Student: Our target is a tail assembly chaperone from Bacillaceae: MTKLEKMPMFEVQGNEYELQINFKSVKYLNSLYDGGALQLLGKVITGDLDTFVHIAHAALFHTEKNFALKTIESEIEKQFMEGKLDLNFVMNTANDIISNSFFYKQTMEKMLSTDPRLKAQLDLLLK

The starting design is a 90-residue minibinder: MSKKEKRAALRKKDKKILKKYKKLLRKRGGKYLTEFLKFLAKVLGNNKEDKDFLKEVAEELIKVIKEVKFTPQQERRAKNMLILILIAIA

Co-folded model of the target and the binder:
């Protein structure tokens, strides 16, 4: 059953784009911080704005527009000043990026074969 | 201090803090969820190569989600942290 998707959107220079994490996004995030991409995704769940700049930047790589980091930082600052963004938006966007990620599907498929008892618990919990 | 000794010290420290947060969340409910999630993000970074410990952390987080009454928003955040930990194990 396909989950009805709610893809997070972000406006850059007057245009809206989907935010999605791909392999290039992960490579970039892993290069920024000793704790890696997963720690950064965990930090942004709690509303860390500096981390959100990097997550949003990496989540735009799939567009192939090659937005500079400073461009994304400026957009975020502008939208906060305009009241279009707040901490709830940051946390909800991070949640949507993670819950729609291809990593989750691949992880659950691998878990079924390696730890089916844990997988069964997770399926029940995550419904 | 060797790399192995540093990882063992981090695991031991993180395990103690994990026990404290579990106790707080059981007593106080979702009030400490954000602080707990910030701690779990550190656990991901500190222990990313220690899959056995991360599996233990995931199992304890499952228990917390089942036992503690969270608002729907809090529950969503806890579940997404669980997803991140599971990705690190895989």

How does it sit?

Tutor: Binder helix 4 lays I83, L84, L86 and I87 against a hydrophobic surface including target L38, L41, I98, F103 and M111. Helix 2 crosses target G42 and T46, while helix 3 meets target L122 and L125. Binder K55 and R76 form salt bridges with target D115 and D96, respectively. All structures and outcomes here come from computation, not measurement.

Student: Taking that design as the reference, what does L37R+L44A in helix 2 do?

Tutor: It is predicted to impair binding severely. Binder L37 grazes target T46, and L44 rests against target L38, but the variant cannot be placed reliably. The added charge or the lost packing could be responsible.

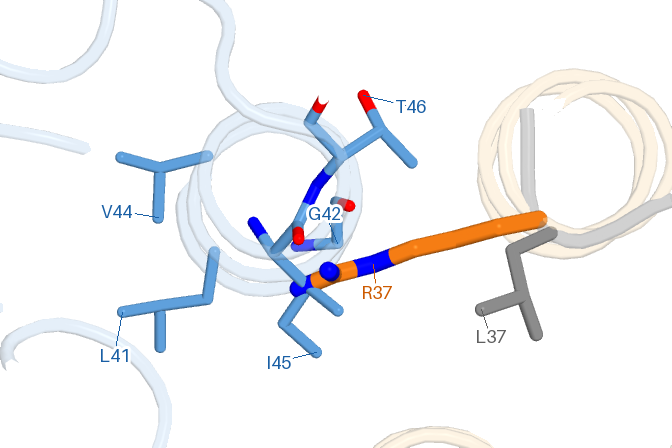
L37R laid onto the reference pose, with the old side chain gray, the new one orange, and target residues including I45 and T46 blue. Each close-up shows one of several predicted models, with close polar atoms joined by dashes; only those that persist from model to model count as bonds in the text.

Student: And L84Y in helix 4?

Tutor: That is expected to hurt. The leucine nestles against target L41 and I98. No dependable pose emerges for tyrosine, so I can only infer that its larger, polar-tipped ring fits poorly there.

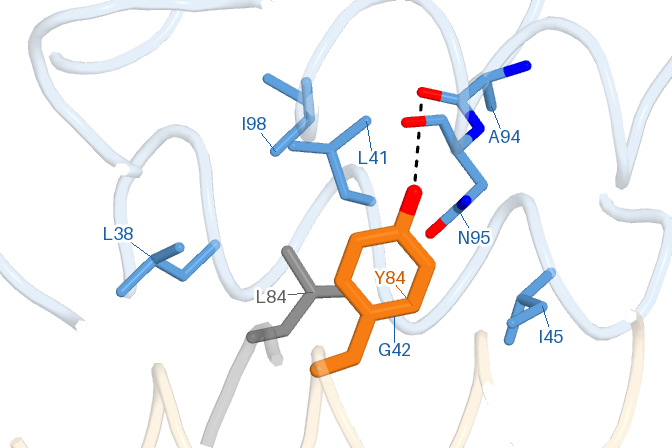
L84Y among target L41, I45 and I98.

Student: What about A41Q in helix 2?

Tutor: The predicted effect is neutral. Alanine lies against target G42, and glutamine adds hydrogen bonds to target Q39 and contact with K43. However, binder L44, K48 and M81 lose contacts, which may offset the gains.

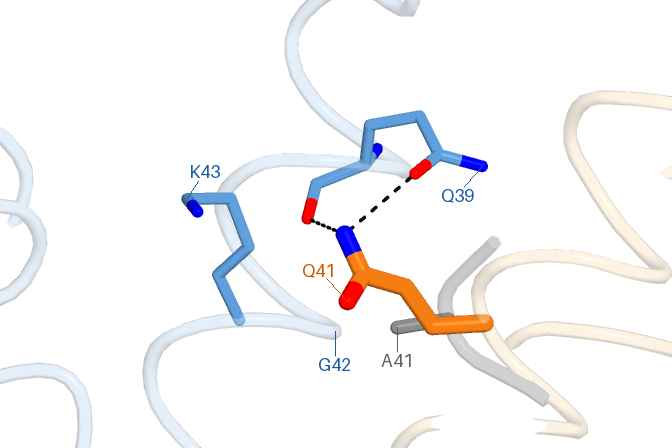
A41Q beside target Q39, G42 and K43.

Student: How does K66L+A90Q fare?

Tutor: It is predicted to improve binding greatly and becomes the reference. In helix 3, lysine only brushes target Q121 and L125, whereas leucine settles against target L124 and L125, a good hydrophobic match. At the binder's end, glutamine makes fuller contact with target K110 than alanine does. The substitutions arrive together, so neither can take the credit alone.

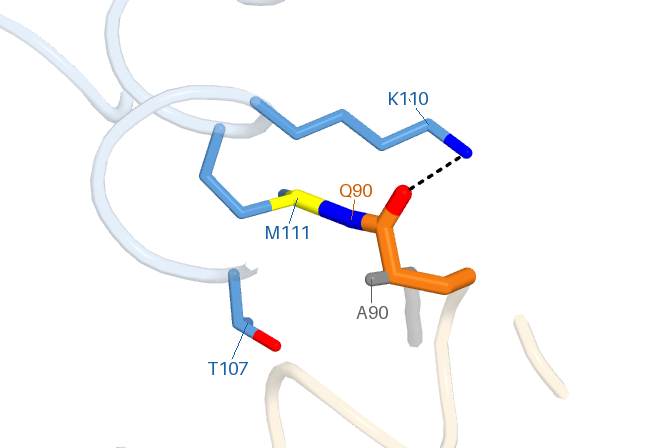
A90Q near target T107, K110 and M111.

Student: Suppose we add T34I in helix 2?

Tutor: Predicted binding hardly changes. Threonine skims target T46, and isoleucine only skims target T46 and M91, probably too lightly for its hydrophobicity to matter.

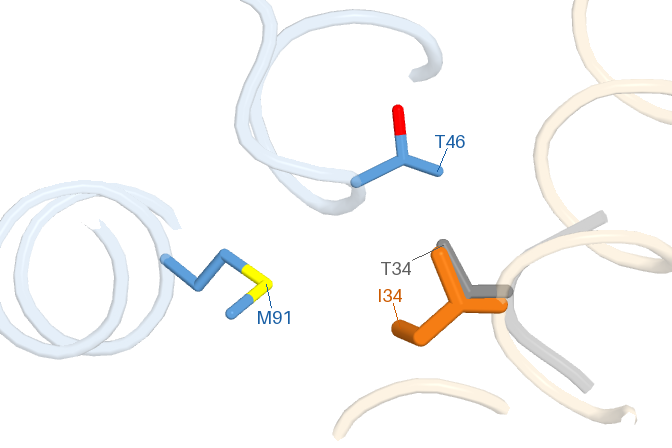
T34I near target T46 and M91.

Student: What happens with I62L in helix 3?

Tutor: The predicted effect is negative. Isoleucine touches target Q121, L122 and L125, and leucine loses L122. The reference's salt bridge from binder E59 to target R117 also disappears, as does binder L66's contact with target L124. The two side chains are the same size, so branching seems to matter.

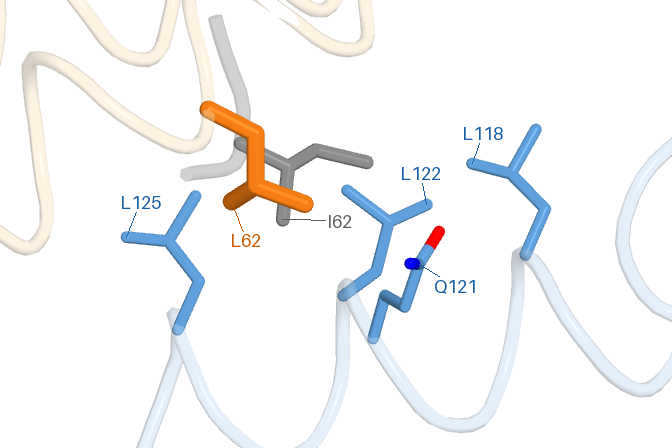
I62L facing target Q121, L122 and L125.

Student: Back at binder position 41, what about A41S?

Tutor: It is expected to hurt. Serine keeps the contact with target G42 and hydrogen-bonds to the backbone of target Q39 and K43, but loses the packing alanine now has against K43. Burying a hydroxyl may cost more than those bonds repay, although the glutamine result argues against a ban on polar residues.

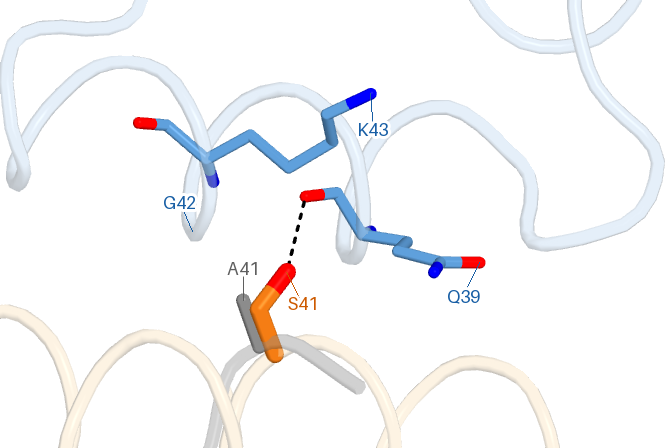
A41S beside target Q39, G42 and K43.

Student: And the pair L37Y+L86A?

Tutor: The predicted effect is strongly negative. Binder position 37 stays at the fringe of target T46. In helix 4, L86 spans target M111 and L122, while alanine reaches only M111. That lost hydrophobic packing is the likelier cause, though no variant isolates it.

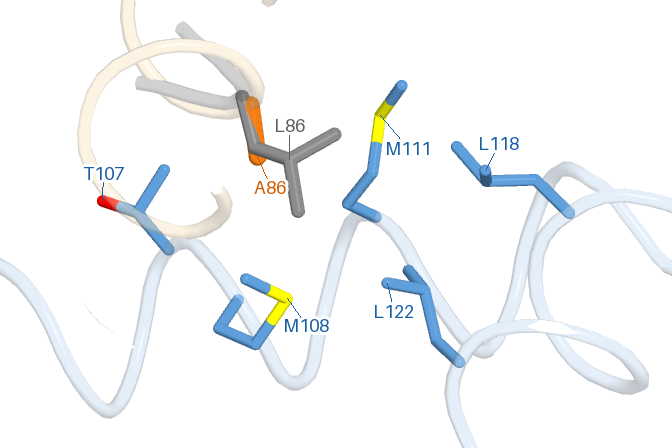
L86A facing target M111, L118 and L122.

Student: What does I87A do, next door?

Tutor: It is expected to help, and this variant becomes the reference. Isoleucine contacts target L38, F103 and T107, and alanine keeps only L38. Meanwhile, binder L84 gains target F103, and binder A41 and L44 engage target Q39. Perhaps the smaller side chain lets its neighbours seat more closely.

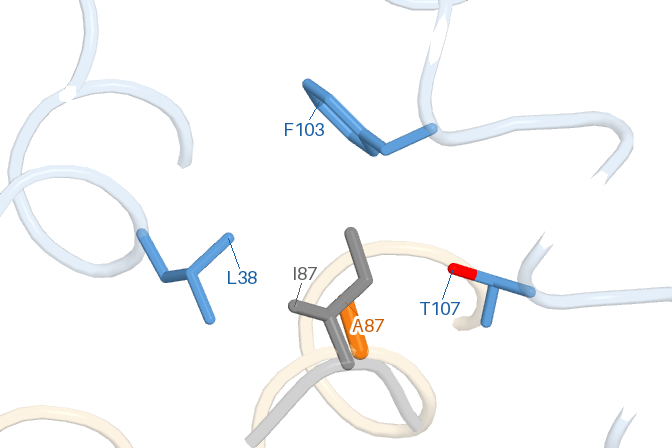
I87A near target L38, F103 and T107.

Student: How about K55P+M81S?

Tutor: That is predicted to impair binding heavily. In the reference, K55 pairs with target D115, and M81 covers target G42 and I45. The variant has no trustworthy pose. Proline removes the charge and may distort helix 3, while serine strips hydrophobic surface from helix 4, so either could contribute.

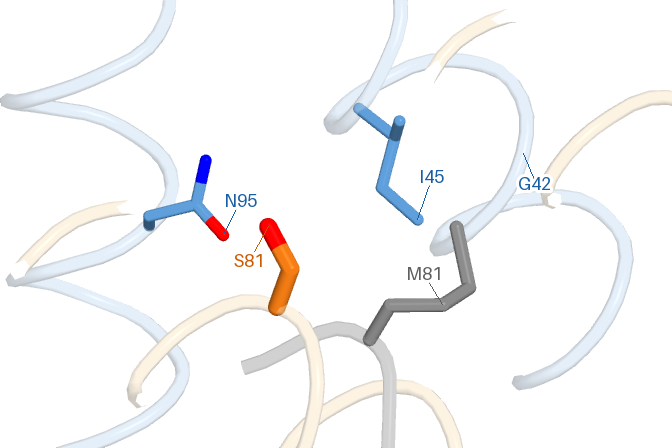
M81S near target G42, I45 and N95.

Student: And E59V in helix 3?

Tutor: It is expected to hurt. Valine preserves the contact with target Q121 but cannot replace glutamate's salt bridge to target R117, which suggests the charge pair is useful.

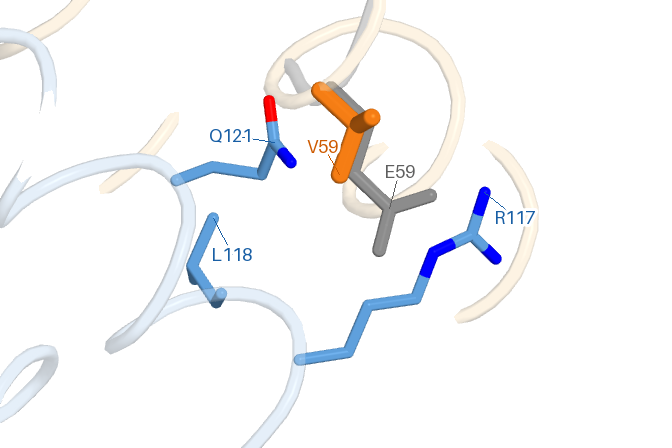
E59V beside target R117, L118 and Q121.

Student: What comes of L37F?

Tutor: Essentially no change is predicted, so leucine stays. Both side chains merely graze target T46. Tolerance of a ring here fits the suspicion that L86A drives the loss in L37Y+L86A, though phenylalanine lacks tyrosine's hydroxyl.

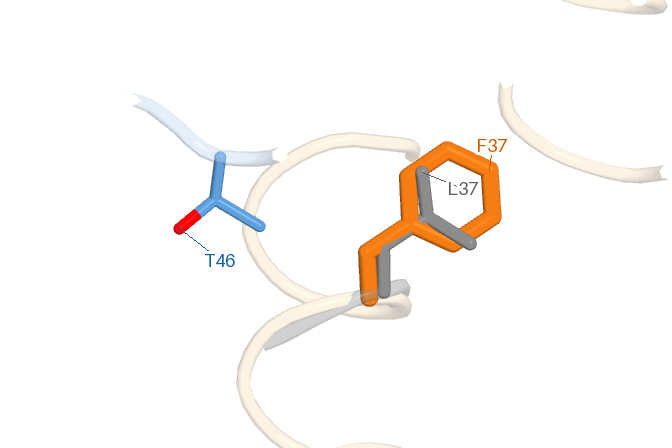
L37F near target T46.

Student: What about R77M in helix 4?

Tutor: The predicted effect is positive, and the substitution joins the reference. Arginine leans on target M91, while methionine reaches both M91 and target I45. Binder T34 and L37 also close in on target T46. A flexible, uncharged side chain plausibly suits this nonpolar patch better.

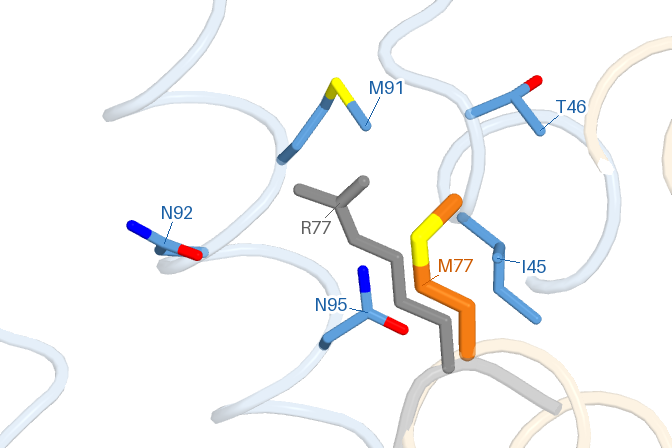
R77M among target I45, T46 and M91.

Student: And K42R in helix 2?

Tutor: It is expected to make little difference. Both residues are positively charged, and both make only glancing contact with target Q39.

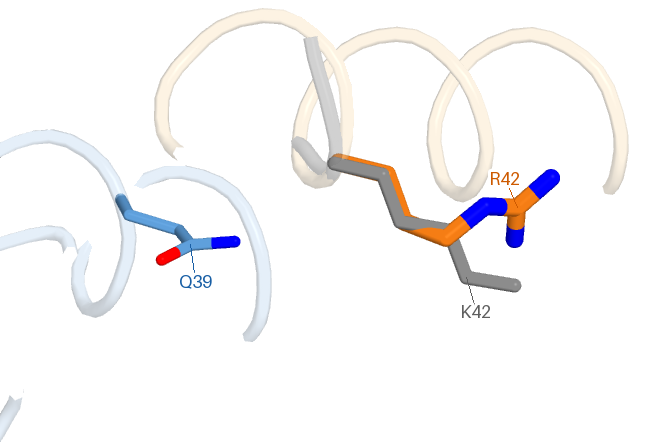
K42R near target Q39.

Student: How does N80L in helix 4 do?

Tutor: It is predicted to impair binding. Asparagine hydrogen-bonds to target S99 and to both the side chain and backbone of target N95, while touching I98. Leucine contacts all three but forms none of those bonds, probably leaving polar groups unsatisfied.

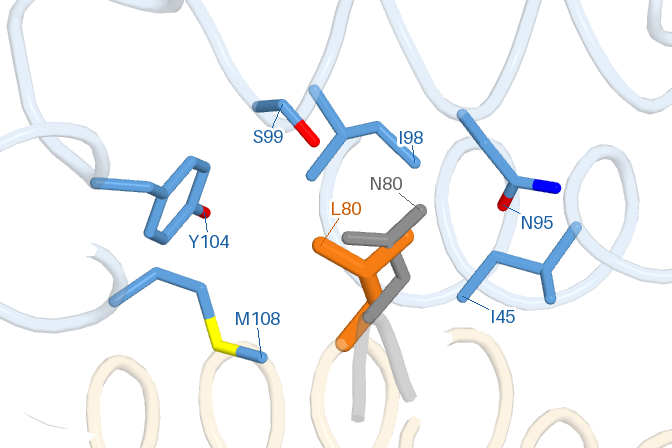
N80L facing target N95, I98 and S99.

Student: What about G45Y in helix 2?

Tutor: The predicted effect is negative. Glycine scarcely meets target G35 and Q39, whereas tyrosine lies against both and hydrogen-bonds to target D34. Yet binder A41 loses its backbone hydrogen bond to target Q39, so the bulk may disturb how the helix sits.

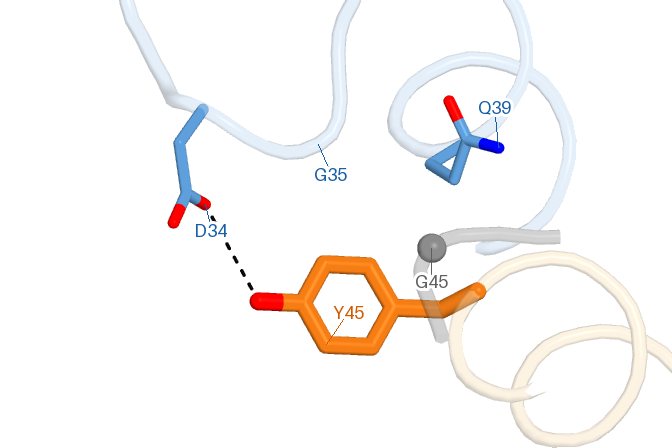
G45Y beside target D34, G35 and Q39.

Student: Which design ranks best overall?

Tutor: The one carrying K66L+R77M+I87A+A90Q. Its interface is confidently modelled, and it is predicted to bind far better than the start: MSKKEKRAALRKKDKKILKKYKKLLRKRGGKYLTEFLKFLAKVLGNNKEDKDFLKEVAEELIKVILEVKFTPQQERMAKNMLILILAAIQ

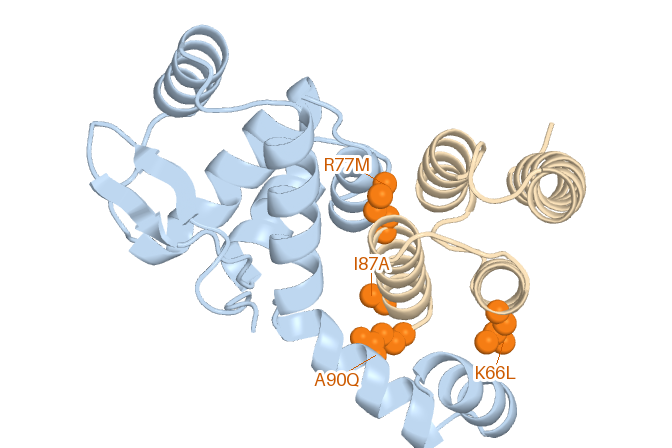
The final complex, with the target pale blue, the binder pale orange and side chains that differ from the start as orange spheres.

Student: So what does this target want from a binder?

Tutor: The predictions favor a closely fitted hydrophobic core. On binder helix 4, that means methionine at 77, leucine at 84 and a small residue at 87, and probably M81 and L86, whose evidence comes from paired substitutions. On helix 3, they favor isoleucine at 62 against target L122 and L125, while binder L66 and the terminal Q90 are supported as a pair. They also favor specific polar partners: binder N80 for target N95 and S99, binder E59 for target R117, and possibly binder K55 for target D115.

On the binder, they disfavor tyrosine at 45 or 84, serine at 41, leucine at 62, and hydrophobic replacements for E59 or N80. Single substitutions at the peripheral positions 34, 37 and 42 change little. Extra contacts at one position are no guarantee of better predicted binding, so check what the neighbours gain or lose.